# Nanobody substitutions against an Arabidopsis germin-like protein

A methionine, with its flexible, sulfur-containing side chain, sits on a strand at the site examined here on germin-like protein subfamily 3 member 2 from Arabidopsis thaliana. The binder is a 117-residue nanobody (VHH). All structures and binding outcomes are computed predictions, not measurements.

Target sequence: SDPDPIQDFCIPKPVTSPYHDHHFSTNLPCKNSSEVTTEDFVFSGLKTAGNFTETGFATVPVGPENFPGLNTLGISFVRADLKPGSINPPHYHPRATEVAHLVKGRVYSGFVDSNNKVYAKVMEEGEMMVYPKGLVHFQMNVGDVTATIVGGLNSQNPGIQKIPSVVFGSGINEELLMKAFGLSLKQIGTLKKRFDPVMSNEH

Starting nanobody: EVQLVESGGGLVQPGGSLTLSCAASGFTFKNYHSAWYRQAPGKKRELVAFIFELGFEIYMDSVKGRFTISRDNAKNSVYLQMNSLRAEDTAVYYCAAVKTGEESYSWGQGTLVTVSS

This is the structural model for those sequences.
């Protein structure tokens, strides 16, 4: 989990150098309190859906990079929108528990525990579901309107591993995958092409 | 143009059974998710059962164990078998279909089911 904060907040200073190592994001010094405004603690980007993929899924992730007021506070959010019949495929957040609130629509959702038991329900508008840290979870819109889900996560950087992409799109050795899944080289090759991050933006 | 036509509605006694059918033209159900919805007078249209393109079925709690949704891609049709019918099942039943990524369902005209003595 995230460390406890040592001060009320830390709004990152803007990057002042043209060269900066983005792999160490958000280690910038804090603004002086005289430079902090109410707008540092307000994010308006959840008012609208993100850009939908061709499979009908859109997200707006919310963390310190686009909502600086969250920096050091151990929380992030996501808005997900799903057209009818669309999915958020099986995935997990390595560093955070997520609680999702169904704002609009009707969504089949659940998670899989460490004993491979599925806990799933058709969520109705207004309901919440918890996805415990590190456990695989999924969503599918089974309603007749675009569904809107807002999730809170108990890390400012929860991480995400989408199961199809991690398994078939990350570069794991083909012979290992053949043996692990009991599939032919041709079948594995097809899956790897489908989830290749250079060739597909749909995960 | 996509068309969905429901049939099989009617008057039935409590505890009885009825099979609804939905035939599609202008597309193939093979590539679509499908559902049955119902609307009782004065109420919003509500989901009854959903069948995925590949045949996985989801039921609302109010009908689970009593209703069965199925598809027959060779006949380009979707069915709803309704058993142990109750007065509260009285409604107009609508067939619906959607392809992943479309903005809305295609809807049939509806077929009336009345459950009364």
């Amino acid at each position: 989990s995230d460390p406890d904060p040592i001060q009320d907040f830390c709004i990152p200073k803007p990057v002042t150098s043209p060269y900066h190592d983005h792999h160490f994001s958000t280690n910038l010094p804090c603004k002086n309190s005289s430079e902090v405004t109410t707008e540092d603690f307000v994010f308006s980007g959840l008012k609208t859906a993100g850009n939908f993929t061709e499979t009908g899924f859109a997200t707006v992730p919310v963390g310190p990079e686009n909502f600086p007021g969250l920096n050091t506070l151990g929380i992030s959010f996501v808005r997900a929108d799903l057209k009818p019949g669309s999915i958020n495929p099986p995935h997990y957040h390595p560093r955070a528990t997520e609680v999702a609130h169904l704002v609009k629509g009707r969504v089949y959702s659940g998670f899989v525990d460490s004993n491979n038991k599925v806990y799933a329900k058709v969520m109705e508008e207004g309901e919440m579901m918890v996805y415990p840290k590190g456990l695989v979870h999924f969503q599918m819109n089974v309603g007749d309107v675009t569904a809107t889900i807002v999730g809170g996560l108990n890390s400012q950087n929860p991480g995400i591993q989408k199961i199809p992409s991690v398994v078939f799109g990350s570069g794991i050795n083909e012979e290992l995958l053949m043996k692990a899944f009991g599939l032919s080289l041709k079948q594995i090759g097809t899956l790897k092409k489908r989830f290749d991050p250079v060739m597909s933006n749909e995960h | 143009e996509v068309q969905l036509v429901e049939s099989g509605g009617g008057l039935v006694q409590p505890g009885g059974s009825l099979t609804l059918s939905c035939a599609a033209s202008g597309f193939t159900f093979k590539n679509y998710h499908s559902a049955w919805y119902r609307q009782a007078p004065g109420k919003k249209r509500e989901l009854v059962a959903f069948i995925f393109e590949l045949g996985f079925e989801i039921y609302m709690d109010s009908v689970k164990g009593r209703f069965t949704i199925s598809r027959d891609n060779a006949k380009n049709s979707v069915y709803l078998q309704m058993n142990s019918l109750r007065a509260e099942d009285t409604a107009v039943y609508y067939c619906a279909a959607v392809k992943t990524g479309e903005e809305s369902y295609s809807w049939g005209q509806g077929t009336l089911v009345t459950v009364s003595s």

That methionine, target Met140, shares the strands with Tyr108 and Val122, while Thr55, Lys83, Pro84 and Val142 to Asp144 lie in loops. Numbering is sequential along each chain and follows no antibody scheme. Each step modifies, and is compared with, the parent sequence, meaning the best design so far.

## Step 1: p.Glu103Phe

With p.Glu103Phe in CDR3, predicted binding is stronger. The starting nanobody has no reliable placement on the target, whereas the new Phe103 rests against target Thr55, Gly56, Lys83 and Ser86. An aromatic ring can cover glycine backbone and the aliphatic part of lysine, which probably suits this patch better than a carboxylate that is costly to bury. This variant becomes the parent sequence.

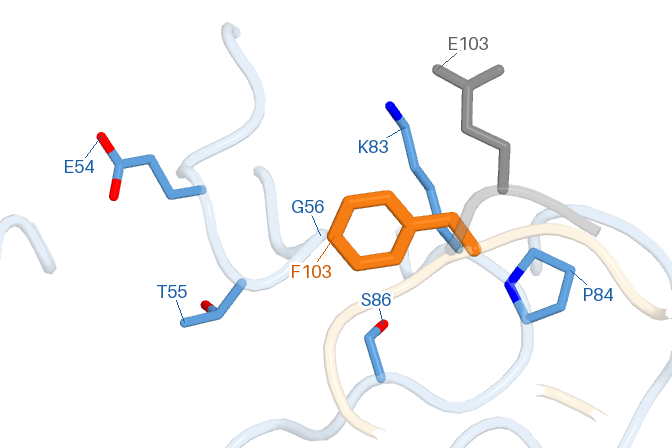
p.Glu103Phe (old side chain gray, new orange) near target Thr55, Gly56, Lys83 and Ser86 (blue), with the old binder overlaid on the new pose. Here and below, any dashes link polar atoms that lie close in one sampled model; some don't hold up in repeat predictions, and the text doesn't count them.

## Step 2: p.His33Leu, p.Glu102Trp and p.Phe103Leu

Together, p.His33Leu, p.Glu102Trp and p.Phe103Leu are predicted to destabilize the complex and are not kept. In the parent sequence, CDR1 His33 contacts target Met140, CDR3 Glu102 grazes target Pro84, and Phe103 covers its patch. The variant cannot be placed with confidence. Losing the Phe103 ring may contribute, but the three effects cannot be separated.

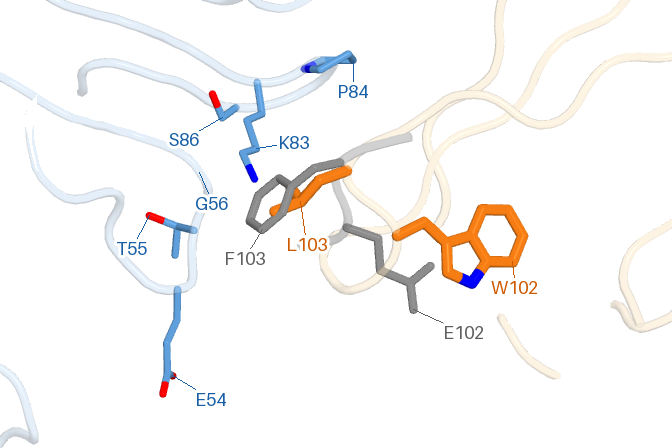
p.Phe103Leu and p.Glu102Trp, with target Thr55, Gly56, Lys83 and Pro84.

## Step 3: p.His33Val and p.Phe50Met

The pair p.His33Val and p.Phe50Met weakens predicted binding, so the parent sequence stands. Binder His33 and CDR2 Phe50 both lie against target Met140 beforehand, and Phe50 also reaches target Val142. No dependable pose remains afterward. One or both rings may be needed to cover this hydrophobic surface.

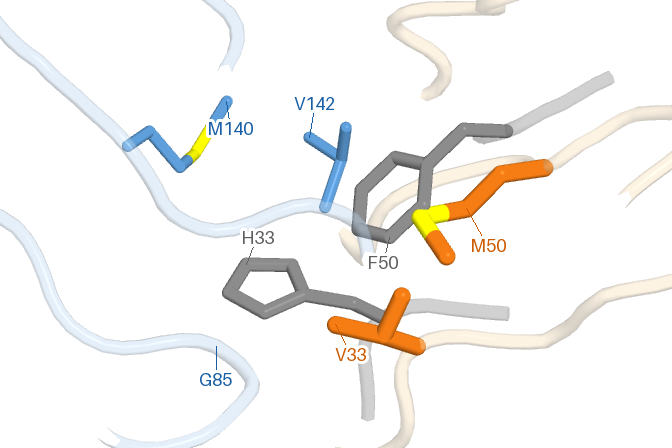
p.Phe50Met and p.His33Val, with target Gly85, Met140 and Val142.

## Step 4: p.Thr100Ser

The CDR3 substitution p.Thr100Ser leaves predicted binding about the same and is not retained. Neither side chain touches the target consistently, so the lost methyl group probably matters little. Elsewhere, gains such as a hydrogen bond from binder Tyr37 to the target Asp144 backbone accompany losses, including the contacts of binder His33 and Phe50 with target Met140.

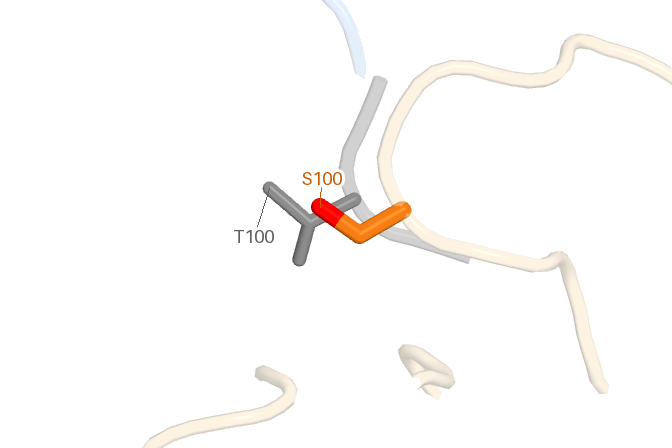
p.Thr100Ser, with no target residue near enough to draw.

## Step 5: p.Tyr105Ile

After p.Tyr105Ile in CDR3, predicted binding is essentially unchanged, and the parent sequence stays. Binder Tyr105 lies against target Pro84, Gly143 and Asp144 and hydrogen-bonds to the backbone of Val142 and Gly143. The isoleucine variant has no trustworthy pose, so contacts cannot explain the result, and the apparent tolerance is uncertain.

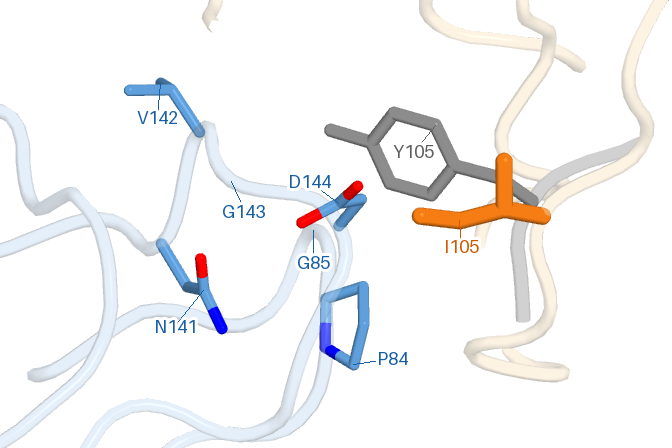
p.Tyr105Ile, with target Pro84, Val142, Gly143 and Asp144.

## Step 6: p.Phe52Met and p.Gly101Glu

Combining p.Phe52Met with p.Gly101Glu is predicted to stabilize the complex greatly, and both enter the parent sequence. CDR2 Met52 contacts target Met140, as the phenylalanine does. In CDR3, Gly101 brushes target Glu54, whereas Glu101 has no steady partner. Binder His33 also loses its contact with target Met140.

A flexible methionine may fit better than a rigid ring, and replacing glycine may restrain CDR3. Neither substitution is tested alone, however, and the contacts do not account for so large a gain.

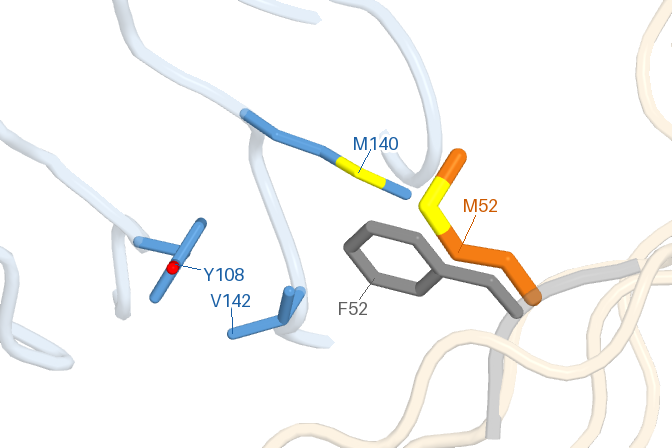
p.Phe52Met, with target Tyr108, Met140 and Val142.

## Step 7: p.Phe50Ser and p.Val98Trp

With p.Phe50Ser and p.Val98Trp, predicted binding is far weaker, and both are discarded. The nanobody no longer has a well-defined placement. Serine is probably too small and polar to replace Phe50 against target Met140 and Val142. Tryptophan might also crowd CDR3, where Val98 only skims target Pro84. Either change could be responsible.

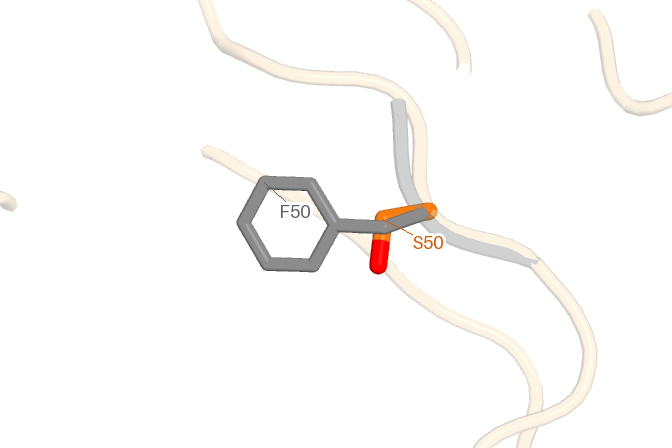
p.Phe50Ser, with the old binder overlaid on the new pose.

## Step 8: p.His33Leu and p.Ile58Trp

Introducing p.His33Leu and p.Ile58Trp is predicted to destabilize the complex severely, so neither is kept. Binder position 33 trades a faint touch on target Gly85 for packing against Val142, and CDR2 position 58 moves from target Tyr108 to Val122. Despite gains in CDR3, framework Tyr37 loses its hydrogen bond to target Val142, and framework Leu47 and Met60 lose contact with target Val142 and Val122, respectively. The new side chains may displace the framework.

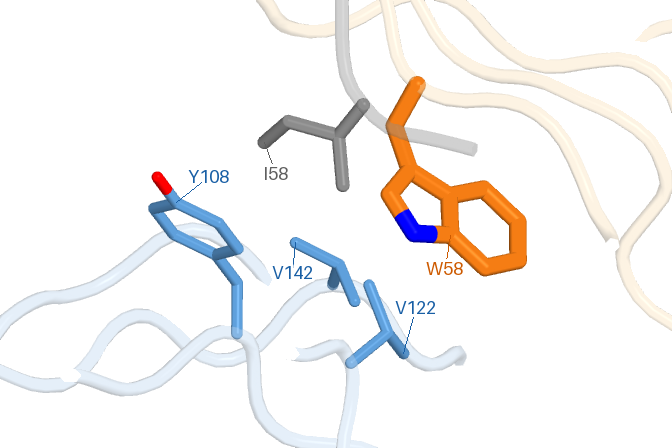
p.Ile58Trp, with target Tyr108, Val122 and Val142.

## Step 9: p.Glu57Gln, p.Ile58Met and p.Thr100Gln

The set p.Glu57Gln, p.Ile58Met and p.Thr100Gln makes no appreciable difference to predicted binding and is not adopted. Binder Met58 keeps the isoleucine's contact with target Tyr108 and adds Val122 and Val142. Binder positions 57 and 100 have no stable contacts before or after. The wider packing may be offset, since binder Tyr37 loses its hydrogen bond to target Val142 and binder Asp61 approaches the similarly charged target Glu124 and Glu127.

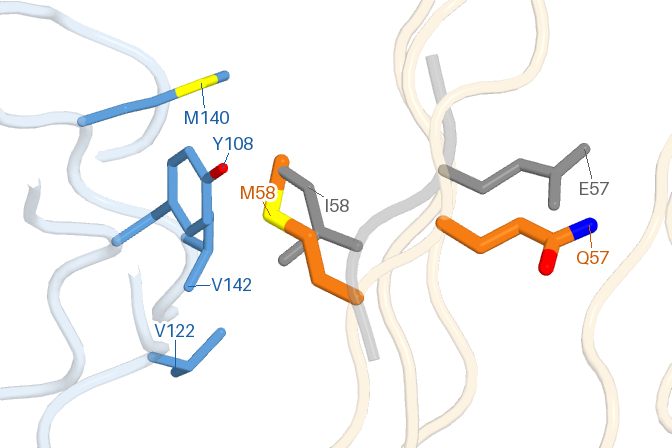
p.Ile58Met and p.Glu57Gln, with target Tyr108, Val122, Met140 and Val142.

## Step 10: p.Tyr105Pro

On its own, p.Tyr105Pro weakens predicted binding, and tyrosine stays. Proline still meets target Asp144 but gives up Pro84, Gly143 and both hydrogen bonds to the target backbone. Its short ring probably cannot span the two target loops, and its constrained backbone may distort CDR3.

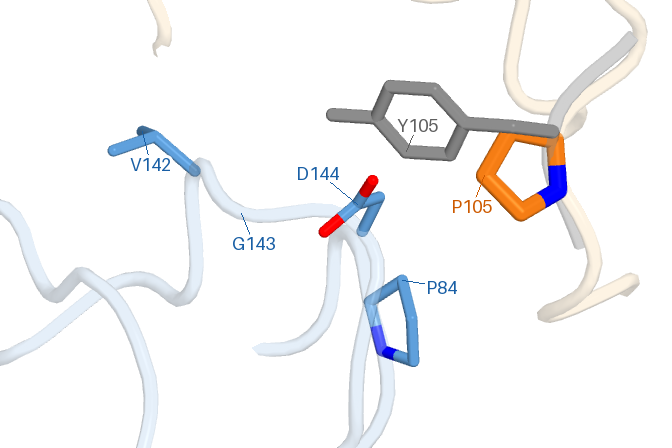
p.Tyr105Pro, with target Pro84, Val142, Gly143 and Asp144.

## Step 11: p.Ile58Leu and p.Tyr105Phe

With p.Ile58Leu and p.Tyr105Phe, predicted binding holds roughly level, leaving the parent sequence in place. Binder Phe105 preserves the packing against target Pro84, Gly143 and Asp144 without the tyrosine's hydrogen bonds. Binder Leu58 touches target Val122 as well as Tyr108, and binder Lys44 gains a salt bridge to target Glu125. The tyrosine hydroxyl appears dispensable, although the added contacts could mask its loss.

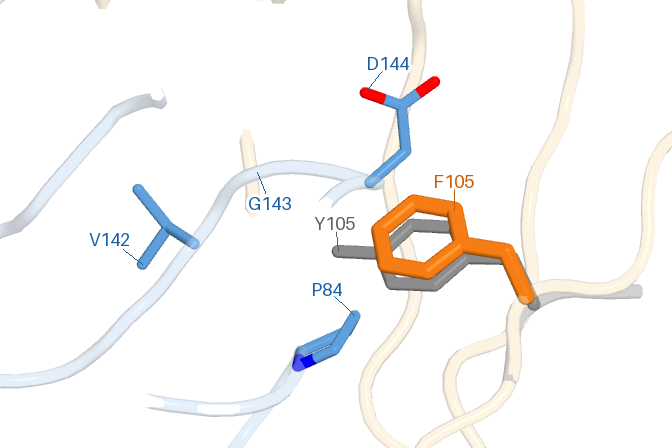
p.Tyr105Phe, with target Pro84, Val142, Gly143 and Asp144.

## Step 12: p.Met52Tyr and p.Tyr105Val

Pairing p.Met52Tyr with p.Tyr105Val makes predicted binding much weaker, and the pair is dropped. Binder Tyr52 stays on target Met140 and adds a hydrogen bond to the Gly85 backbone, but binder Phe50 loses Met140. Of the former Tyr105 partners, valine retains only target Pro84. Crowding at position 52 and reduced reach at 105 are both plausible causes.

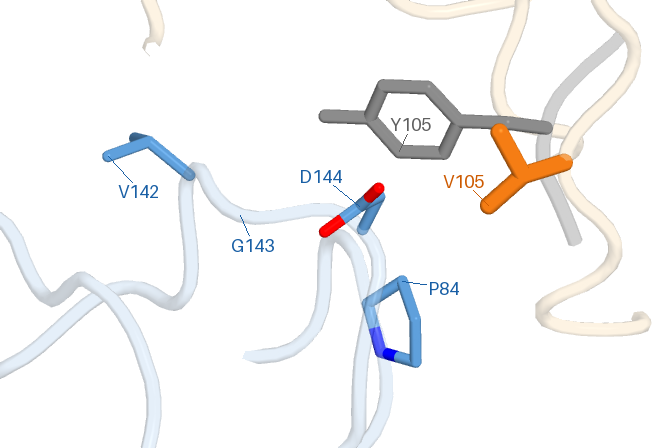
p.Tyr105Val, with target Pro84, Val142, Gly143 and Asp144.

## Step 13: p.Phe103Asp and p.Tyr105Leu

The substitutions p.Phe103Asp and p.Tyr105Leu are predicted to destabilize the complex markedly and are not carried forward. Binder Asp103 forms a salt bridge with target Lys83 in place of the ring's broad packing. Binder Leu105 keeps target Pro84 and Asp144 but loses Gly143 and the backbone hydrogen bonds. A surface ion pair, which competes with water, seems unable to repay these combined losses.

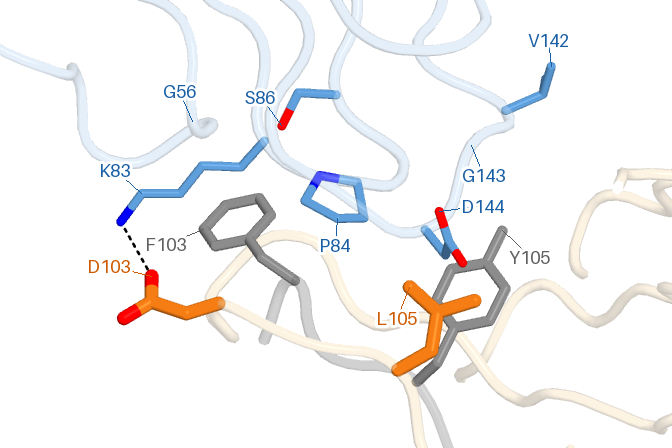
p.Tyr105Leu and p.Phe103Asp, with target Gly56, Lys83, Pro84, Gly143 and Asp144.

## Step 14: p.Met52Ile and p.Phe103Gln

For p.Met52Ile with p.Phe103Gln, predicted binding is weaker, and the parent sequence is unchanged. Binder Ile52 still touches target Met140, although binder Phe50 no longer does. Binder Gln103 retains target Gly56 and Lys83 and hydrogen-bonds to the Glu54 backbone, but loses Thr55 and Ser86. Glutamine may replace the ring only partly, and the branched isoleucine may also contribute.

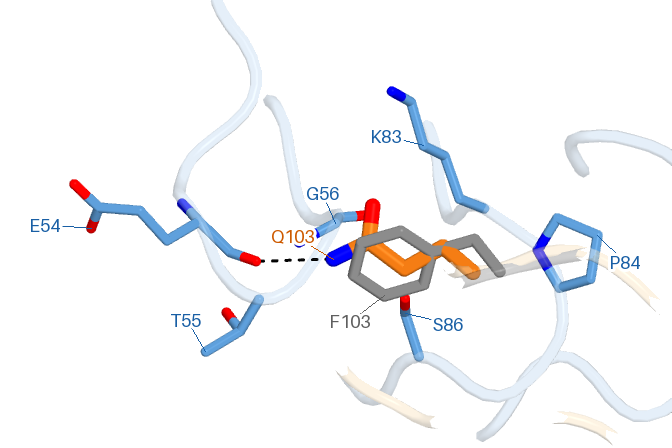
p.Phe103Gln, with target Glu54, Thr55, Gly56, Lys83 and Ser86.

## Step 15: p.Thr28Ala, p.Glu57Gln and p.Ile58Met

Together, p.Thr28Ala, p.Glu57Gln and p.Ile58Met are predicted to stabilize the complex slightly, and all three join the parent sequence. Positions 28 in CDR1 and 57 in CDR2 make no lasting target contact in either form. Binder Met58 again extends from target Tyr108 to Val122 and Val142, now without the lost hydrogen bond or charge repulsion of step 9. This packing may explain the small gain, but its effect is not isolated.

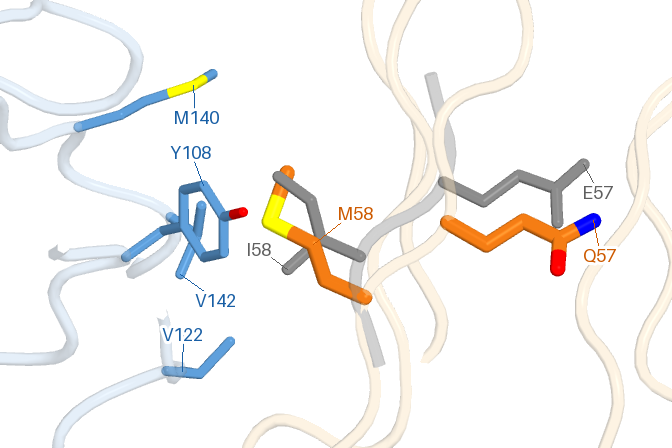
p.Ile58Met and p.Glu57Gln, with target Tyr108, Val122, Met140 and Val142.

## Step 16: p.Thr100Gln and p.Glu102Ala

In CDR3, p.Thr100Gln and p.Glu102Ala leave predicted binding much as it is, and neither is kept. Binder Thr100 now rests on target Gly85, whereas glutamine only brushes the target stretch from Pro84 to Ile87. Binder position 102 has no steady partner either way. Framework Leu47 and Met60 lose contact with target Arg106 at no evident net cost.

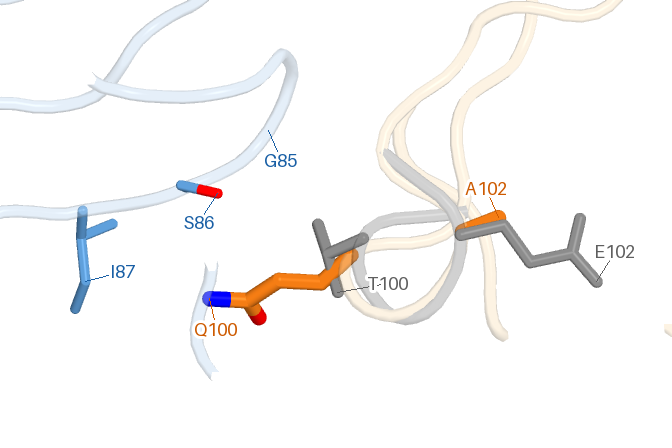
p.Thr100Gln and p.Glu102Ala, with target Gly85, Ser86 and Ile87.

## Step 17: p.Glu53Lys and p.Thr100Gln

With p.Glu53Lys and p.Thr100Gln, predicted binding is slightly stronger, and the variant becomes the parent sequence. Binder Gln100 replaces the threonine's packing on target Gly85 with a hydrogen bond to that residue's backbone. CDR2 position 53 reverses its charge but has no consistent target contact before or after. Because Gln100 lacks this bond in steps 9 and 16, the gain may reflect a context-dependent bond, the charge change, or both.

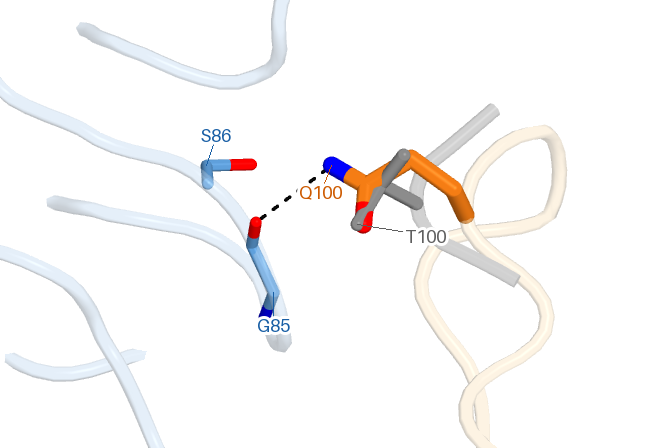
p.Thr100Gln, with target Gly85 and Ser86.

## Step 18: p.Phe103Glu

The reversion p.Phe103Glu makes predicted binding far weaker and is not kept. The ring that covers target Thr55, Gly56 and Lys83 is gone, and the nanobody cannot be positioned reliably. This single substitution mirrors step 1 and suggests that the patch favors a nonpolar surface over a negative charge, despite its lysine.

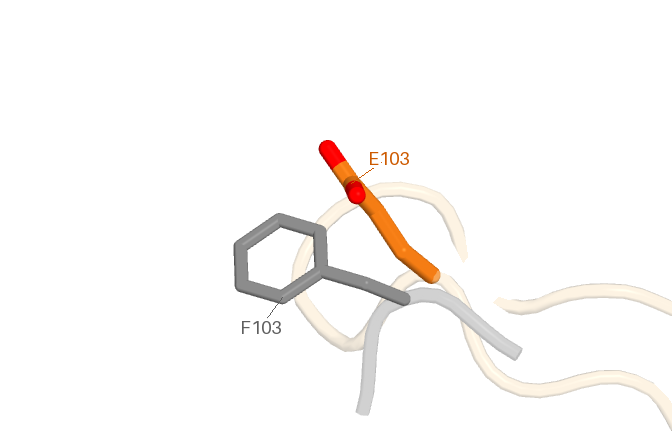
p.Phe103Glu, with the old binder overlaid on the new pose.

## Final design

The best design is the one from step 17, which carries p.Thr28Ala, p.Phe52Met, p.Glu53Lys, p.Glu57Gln, p.Ile58Met, p.Thr100Gln, p.Gly101Glu and p.Glu103Phe. Its predicted binding is far stronger than that of the starting nanobody, and its interface is modelled with moderate confidence.

Final nanobody: EVQLVESGGGLVQPGGSLTLSCAASGFAFKNYHSAWYRQAPGKKRELVAFIMKLGFQMYMDSVKGRFTISRDNAKNSVYLQMNSLRAEDTAVYYCAAVKQEEFSYSWGQGTLVTVSS

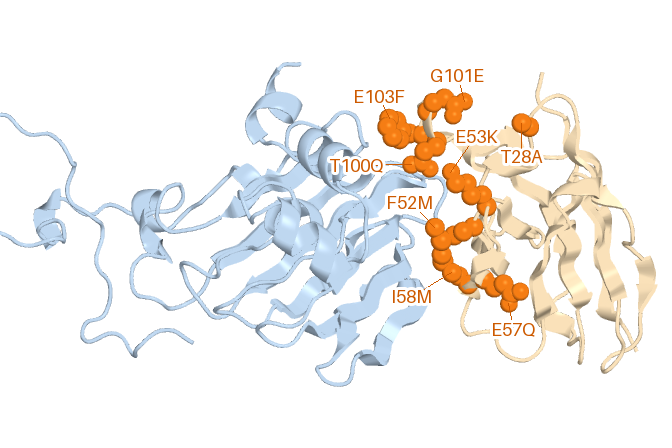
The final complex, with the target pale blue, the binder pale orange and side chains that differ from the start as orange spheres.

## What the target wants from a binder

The predictions most clearly favor phenylalanine at binder position 103, against target Thr55, Gly56 and Lys83. At binder position 105, tyrosine or phenylalanine spans target Pro84, Gly143 and Asp144, while tolerance of isoleucine remains doubtful.

Over target Tyr108, Val122, Met140 and Val142, they favor a hydrophobic CDR2, with a ring at 50 and flexible methionines at 52 and, more tentatively, 58. These preferences all come from combined substitutions, and Met52 shares its gain with Glu101. Binder Phe56 adds packing on target Tyr108, and binder Gln100 bonds to the target Gly85 backbone. Framework Tyr37, Leu47 and Trp107 engage the target loop from Val142 to Asp144, and framework Asp61 pairs with target Lys121 while lying near Glu124 and Glu127, although no framework position is varied.

The predictions disfavor glutamate at binder position 103 and proline at 105. With less certainty, they also argue against aspartate, glutamine or leucine at 103, removing the ring at 50, aliphatic replacements at 33, and bulky aromatics at 52, 58 or 98. In these models, a new salt bridge or hydrogen bond does not rescue a design that gives up the packing of Phe103 or Tyr105.